# A helical minibinder against a bacterial SMI1/KNR4 family protein

Our target was a bacterial SMI1/KNR4 family protein, or possibly one domain of it: MSNIFNDFDLSSFWDECEYALSTYRLEEADEATISEVETKLSYKLPDSYIELMQYKNGGIPCNTAFPTQESTTWATSHVAIAGIMGIGSSKSYSLCGSMGSQFMIDEWGYPNIGIYFGNCPSAGHDMIALDYRKCGLSGIPQVVHVAQVSDYKITFLAHTFEEFVKGLVPDHVFD

The starting binder had 78 residues: SNEGLPPREQFEIIFKEAIEELKKVRDDVEPSYFLRYDTYKKLSELAKIDPSLRPLLNRRMLRVQRYLKTGSLEGIYQ

Co-folded model of the target and the binder:
Amino acid sequence: MSNIFNDFDLSSFWDECEYALSTYRLEEADEATISEVETKLSYKLPDSYIELMQYKNGGIPCNTAFPTQESTTWATSHVAIAGIMGIGSSKSYSLCGSMGSQFMIDEWGYPNIGIYFGNCPSAGHDMIALDYRKCGLSGIPQVVHVAQVSDYKITFLAHTFEEFVKGLVPDHVFD
Amino acid sequence: SNEGLPPREQFEIIFKEAIEELKKVRDDVEPSYFLRYDTYKKLSELAKIDPSLRPLLNRRMLRVQRYLKTGSLEGIYQ
């Protein structure tokens, strides 16, 4: 298994504040938990997502802005992320938790294009997702932004989860 | 009760009420839940009527996130 984040400084990636730990942080996921989540969601998790979650399983990133080529309801040239859901079910903000990916599809009407892993600072009215529409259930998904308030408009962010993580910048870059 | 007010004034009343409720229920689940369907949606609809409210809403939501992370309300109404 390659170390996908070998050249990336993970030591400063997570905001380890009490709110992030209490709201998002799960215990390390073992292979059985990963398999269970993949089965419940019906998608294979990307290796880069698994690697990041095995470092710290869910949390709030320190860098919270991601540039876009298109405007969104958030901004003309970027979107914001509030937290990354981890592999498990025991936190409300986990992939299989009570406010997780399947809940957003089933109860909030988000299209079933993949896995909604990123909360945005909109109380669930936009989200960031792994998008499997072009690669199939077991492929390598792209990363997109989905805006419920804009009739679930889908905006491309990155070709892979790794690119998404490495492309996060501090919010002040965009004013 | 405040439907006759300009959109900016409606926004400020709704946001202030939401912050007061958020202060009462600050735990690991309720703050985000409280702002969900009713509050954020109402504020977002006002921003469709008055587009200058969109950057204000976004700034306010970032300050709500900072409040959740730090307990600080500094600048929450700015």

Two binder helices covered the site. Helix 2 lay against target M99, W108, S122 and H125. Helix 3 ran from target T73 and W74, past P121 and A82, to D15, C17, Y19 and I60. All structures and binding effects here were computed, not measured, and may be mistaken. Each variant was built on the best design so far, which we'll call the baseline, and compared with it.

## The faces of helices 2 and 3

Let's begin with R36Q+K41V+S44V+M61T. Binder R36, K41 and S44 only grazed target A123, H125 and V149, respectively, while M61 rested on target P121. Predicted binding was much weaker. Yet V41 now leaned on target H125, and T61 reached both W74 and P121, so the contacts offered little explanation.

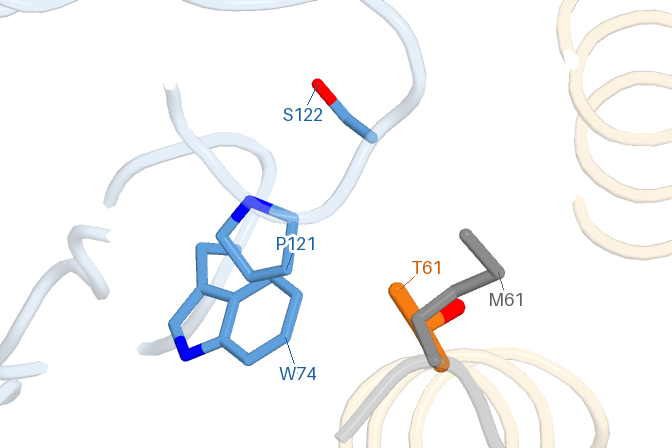
Binder M61T near target W74, P121 and S122, with the old side chain gray, the new one orange and target residues blue. The close-ups each come from a single predicted structure, whose polar contacts are dashed; the text follows the consensus of the predictions, so the two can differ.

Next came Y37S+Y40S+M61F+K69R. Binder Y37 had covered target W108, Y40 had covered S122 and H125, and M61 sat on P121. Binder K69 formed a salt bridge with target D15, alongside C17 and I60. The set was predicted to be strongly deleterious, and the binder could not be placed reliably. Trading two large rings for serines plausibly removed too much buried surface.

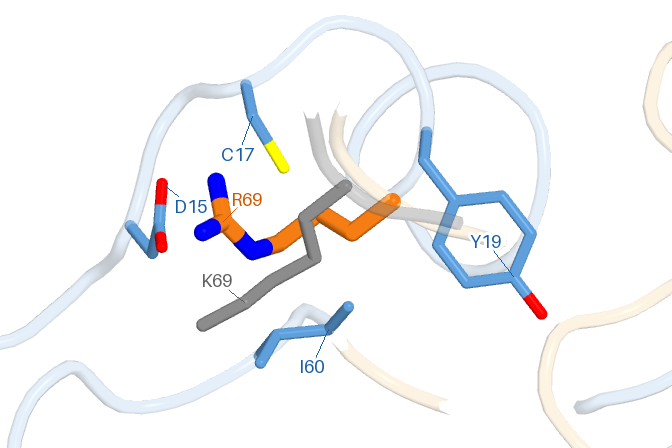
Binder K69R, overlaid on the baseline pose, with target D15, C17, Y19 and I60.

In S44E+K48P+N58E, the first two positions had brushed target V149, while binder N58 lay against target W74 and hydrogen-bonded to its backbone. Predicted binding fell sharply, leaving no trustworthy arrangement. Proline can disrupt a helix, and glutamate lacks asparagine's hydrogen-bond donor, so either might have contributed.

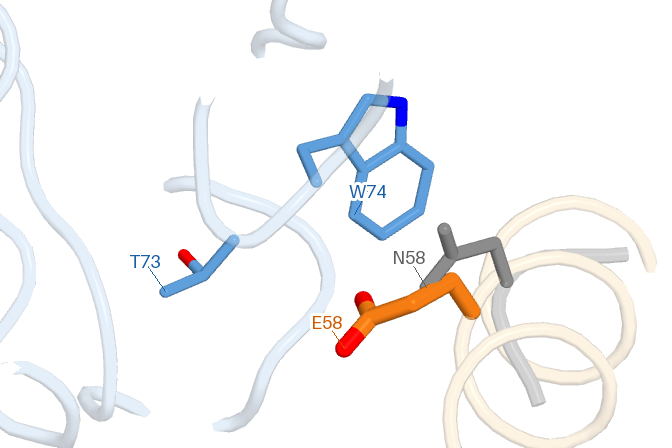
Binder N58E beside target T73 and W74.

What about R36K+Y40L+L68V? Binder R36 skimmed target A123, Y40 lay over S122 and H125, and L68 met Y19. This variant too had far weaker predicted binding and an uncertain placement. The shorter side chains at 40 and 68 may have failed to reach their partners.

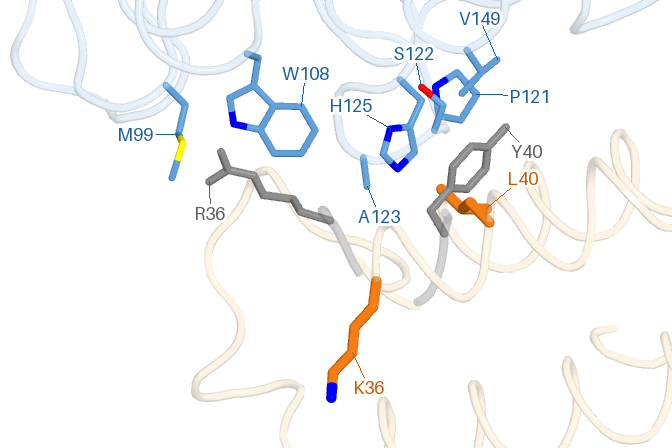
Binder Y40L+R36K near target W108, S122, A123 and H125.

## The preceding loop and the flanks of the site

D27W+L35V+Y37V+Q65L involved the loop before helix 2. Binder D27 and L35 had faint contacts with target Y19 and A123. Binder Y37 sat on target W108, and Q65 hydrogen-bonded to the backbone of A82. The combination was predicted to be neutral, so the baseline stayed. The binder moved, bringing its W27 against target Y19 and its P31 against T23, while V37 and L65 still touched W108 and A82. The new packing perhaps offset the lost hydrogen bond.

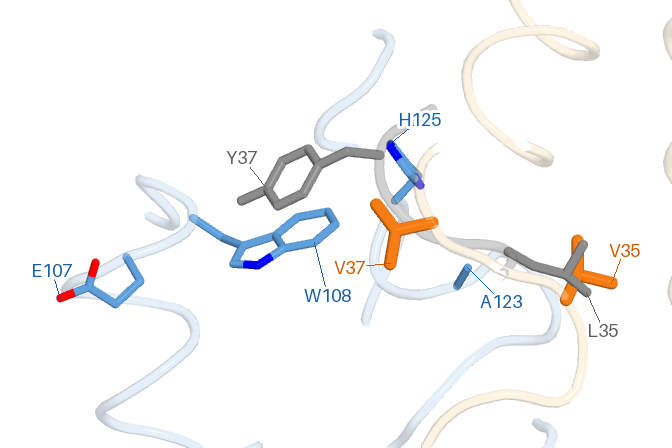
Binder Y37V+L35V with target E107, W108, A123 and H125.

S32R+R36K+K41R changed three residues that just brushed the target, at Y93, A123 and H125. Predicted binding was essentially unchanged, and the mutations were not kept. In a shifted arrangement, binder R32 and K36 had no lasting partners, while F34 met target A123 and L35 met W108. K36 was evidently tolerable here, which made it a less likely culprit in R36K+Y40L+L68V.

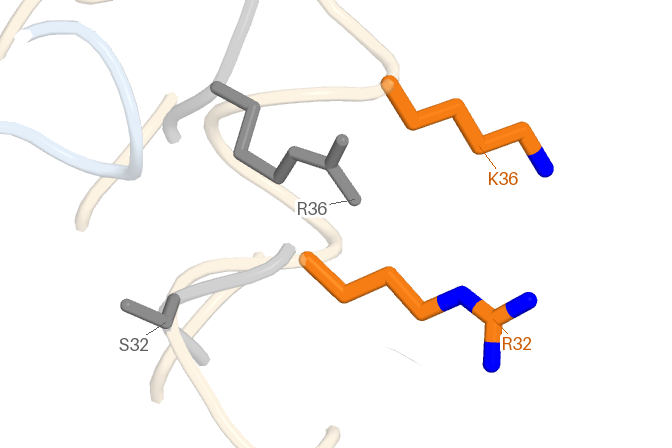
Binder S32R+R36K, with the baseline overlaid on the new pose and no target residue near enough to draw.

Then we had S32T+M61K+L68R. Binder S32 was at the fringe of target Y93, M61 on P121 and L68 on Y19. The prediction was strongly deleterious, with no dependable binding geometry. A likely reason was the arrival of positive charges where hydrophobic side chains had covered target rings.

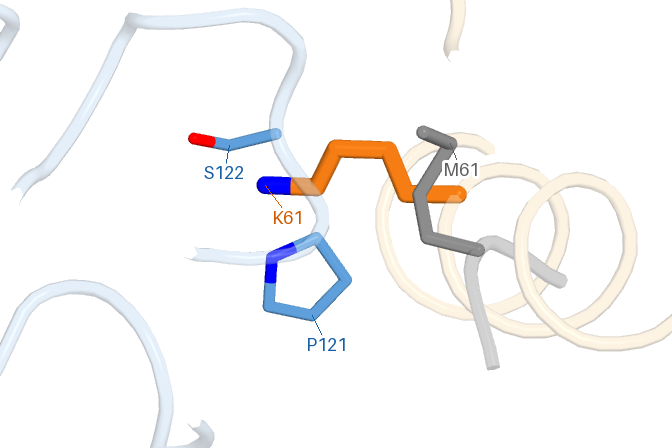
Binder M61K beside target P121 and S122.

D28N+R54L+N58F+L62Y fell mostly on helix 3. Binder D28 had no regular partner, R54 lay against target T73, and N58 and L62 both touched W74, the asparagine bonding to its backbone. Predicted binding was far weaker, and the complex was not modelled with confidence. Two added rings may have crowded target W74, and phenylalanine could not supply that hydrogen bond.

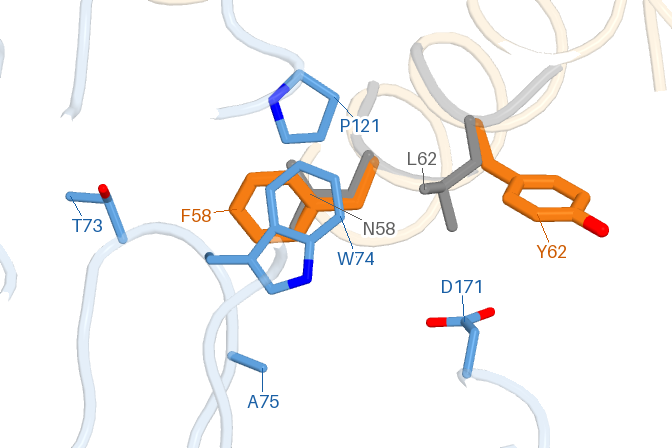
Binder N58F+L62Y, overlaid on the baseline pose, near target T73, W74, A75 and P121.

## Around target Y93, T73 and P121

Now consider D27E+V29P+R54Y+M61F. Binder D27 grazed target Y19, and V29 made no consistent contact. Binder R54 rested on target T73, and M61 on P121. These mutations were predicted to be strongly beneficial, and all four entered the baseline.

Binder P29 now nestled against target S92 and Y93, Y33 gained Y93 and W108, and F34 also reached W108. Binder F61 stayed on target P121, whereas E27 let go and Y54 only skimmed T73. Proline suits the start of a helix and may have seated helix 2 more snugly, though no mutation was tested alone. Notice that M61F had also appeared in a variant with much weaker predicted binding, so its company mattered.

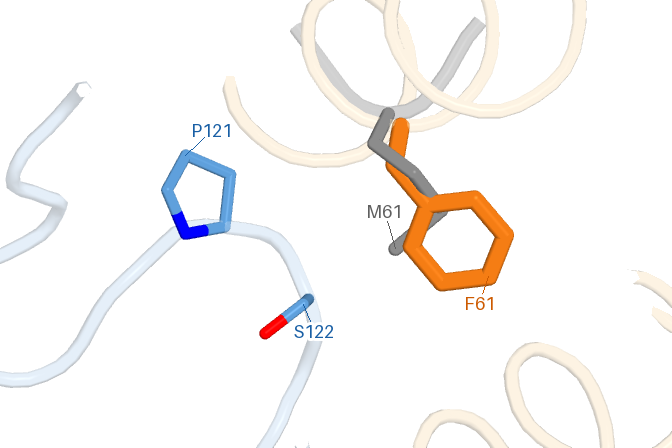
Binder M61F against target P121 and S122.

From there we tested E30F+Y33K+L68F. Binder E30 hydrogen-bonded to target S92 and S98, Y33 sat among Y93, M99, W108 and A123, and L68 touched Y19. Predicted binding dropped steeply. Binder F30 touched target S92 and M99 without the hydrogen bonds, F68 stayed on Y19, and K33 held nothing consistently. Binder F34 also lost target F103 and W108, and Y37 lost its bond to Q148. Removing the ring at 33 probably loosened this largely hydrophobic cluster.

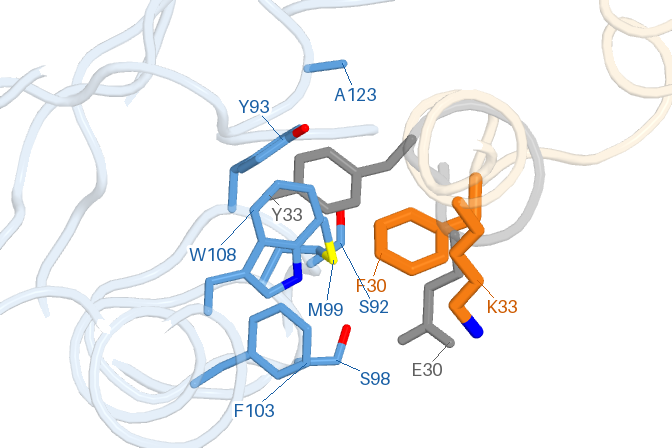
Binder Y33K+E30F near target S92, Y93, S98, M99 and W108.

Y33F+Y40Q+F61Y+L62D altered both helices. Binder Y33 occupied that same cluster, Y40 covered target S122 and H125, F61 met P121, and L62 bridged W74 and P121. The variant was predicted to be highly deleterious, and its position on the target was unresolved. Burying aspartate between tryptophan and proline would be costly, as might losing the ring at 40.

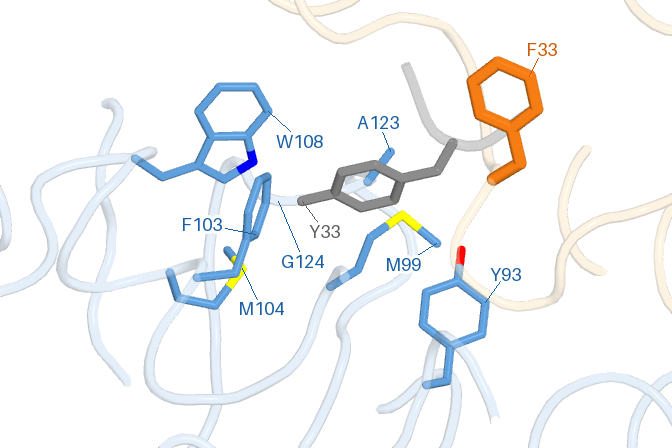
Binder Y33F, overlaid on the baseline pose, among target Y93, M99, M104, W108 and A123.

In P31T+D38Y+Y54R, binder P31 and D38 had no stable target contacts, and Y54, which skimmed target T73, reverted to arginine. Predicted binding was stronger, and this became the baseline. Binder R54 again lay against target T73, while T31 and Y38 stayed clear of the target. Elsewhere, the backbone of binder P29 hydrogen-bonded to target Y93, and Y33 gained packing and a hydrogen bond with N119. Part of the effect may have been indirect, through the seating of helix 2.

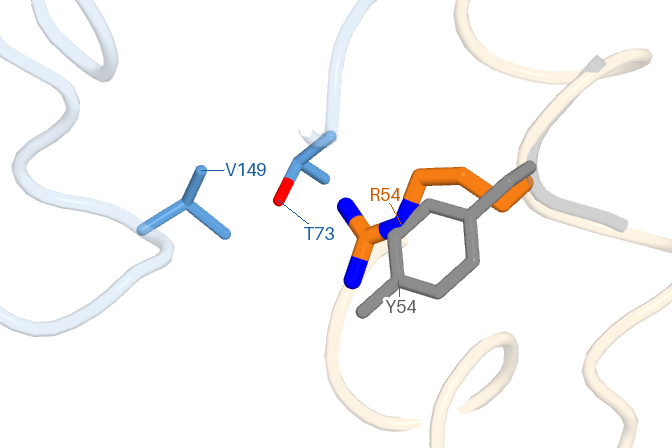
Binder Y54R with target T73 and V149.

## The end of helix 3 and the W108 patch

Take Y40E+Q65R+K69M. Binder Y40 covered target S122 and H125, Q65 bonded to the A82 backbone, and K69 paired with D15. The result was much weaker predicted binding. The binder slid: R65 and M69 disengaged, E40 only brushed target A82 and C120 through S122, and Y33 lost W108 and its N119 bond. Changing anchors on both helices may have unseated the whole interface.

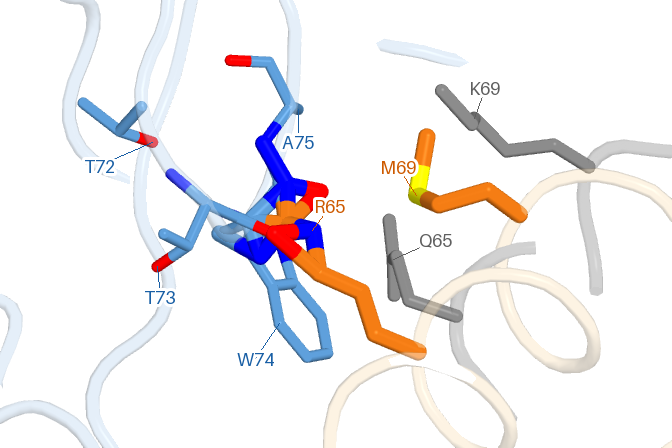
Binder Q65R+K69M, with the baseline overlaid on the new pose, near target T72, T73, W74 and A75.

R26K+F61L+K69E included a charge reversal. Binder R26 grazed target Y19, F61 lay on P121 and S122, and K69 had its salt bridge with D15. The set was predicted to be neutral and was not adopted. Binder E69 kept target C17 and I60 despite the like charge of nearby D15, suggesting the salt bridge was dispensable. Binder L61 retained target P121 and S122 and added W74, while Y40 traded H125 for A123.

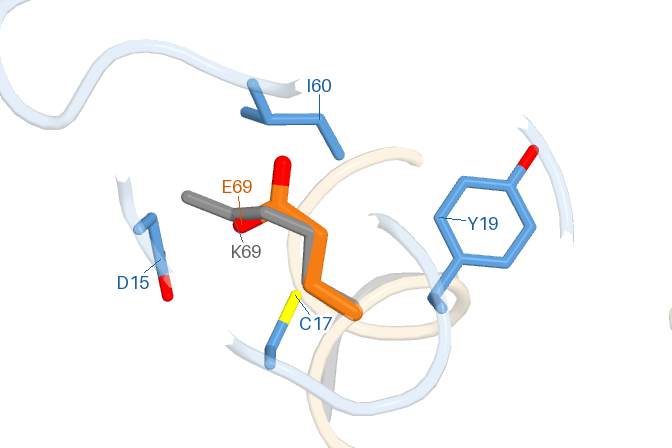
Binder K69E beside target D15, C17, Y19 and I60.

Next was Y37M+R54Q+N58W+Q65V. Binder Y37 lay against target W108, G124, H125 and Q148, hydrogen-bonding to the last two. Binder R54 touched target T73, N58 bonded to the T73 and W74 backbone, and Q65 to that of A82. Predicted binding weakened. Binder M37 touched only target W108 and A123, Q54 loosened, W58 kept the bond to T73 but not W74, and V65 offered packing alone. Binder Y33 also lost target W108 and N119, though it bonded to G124. The added hydrophobic contact apparently did not repay these losses.

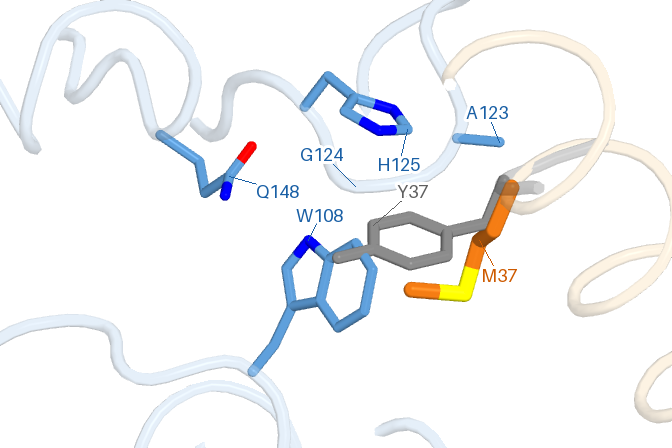
Binder Y37M with target W108, A123, G124, H125 and Q148.

With R26Y+N58Y+Q65E, binder R26 had been skimming target Y19, while N58 and Q65 held the backbone bonds just described. This one was predicted to be strongly deleterious. Binder Y26 found no partner, Y58 bonded to target T73 but not W74, and E65 left A82 for P121. Helix 2 also lost contacts with target N119, A123 and H125, so poorer fit along helix 3 may have spread across the site.

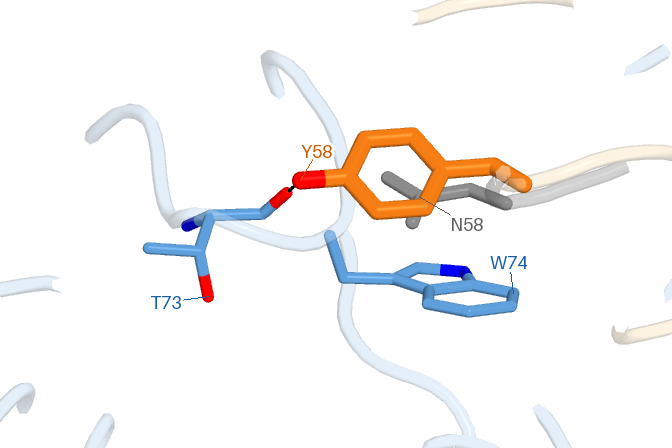
Binder N58Y beside target T73 and W74.

Y33F+Y37K+K69T removed binder Y33's hydroxyl, which accompanied a bond to target N119, along with Y37's ring on W108 and K69's charge beside D15. Predicted binding held about level, and the baseline stood. Binder F33 lost target N119 but kept its hydrophobic neighbours, and T69 touched only C17. Binder K37 lay along target W108 and hydrogen-bonded to G124, H125 and Q148, so its long chain and polar tip seemingly stood in for tyrosine.

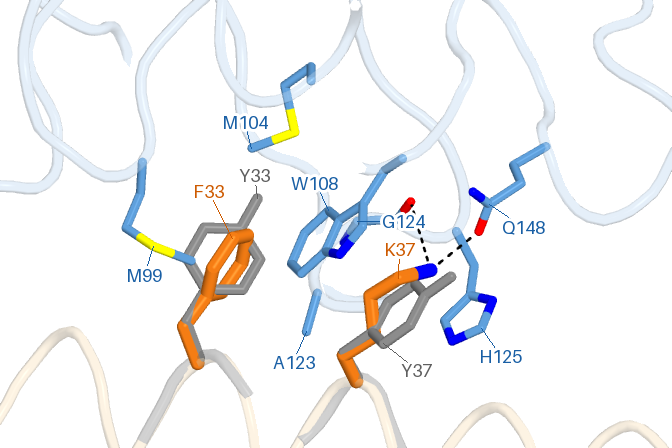
Binder Y33F+Y37K among target M99, W108, G124, H125 and Q148.

## The interface as a whole

The best design was the starting binder plus D27E+V29P+P31T+D38Y+M61F, with a confidently modelled interface and far stronger predicted binding: SNEGLPPREQFEIIFKEAIEELKKVREDPETSYFLRYYTYKKLSELAKIDPSLRPLLNRRFLRVQRYLKTGSLEGIYQ

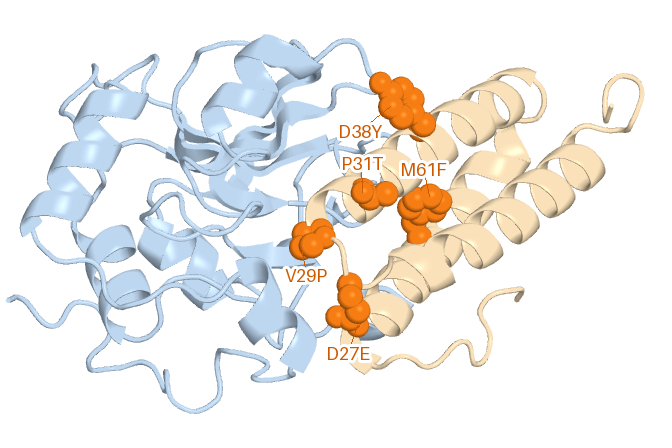
The final complex, with the target pale blue, the binder pale orange and side chains that differ from the start as orange spheres.

So what did this target want? Mutations always came in groups, so these preferences are inferences. On binder helix 2, the predictions favored proline at 29 against target Y93, glutamate at 30 bonding to S92 and S98, and aromatic rings at 33 and 34 over M99 and W108. Binder position 37 suited a long side chain with a polar tip, tyrosine or lysine, reaching past target W108 to Q148, although valine was tolerated in an earlier pose. Every variant replacing binder Y40, over target S122 and H125, had much weaker predicted binding.

On helix 3, the predictions favored arginine at 54 against target T73, asparagine at 58 for the T73 and W74 backbone, and phenylalanine or leucine at 61 over P121. They also favored leucines at 62 and 68, against target W74 and Y19, and glutamine at 65 beside A82, where leucine was once tolerated. The charge at binder 69 and the hydroxyl at 33 looked optional. The changes to avoid, by these predictions, were bulky rings or glutamate at 58, loss of the ring at 33 or 40, and charges at 61, 62, 65 or 68.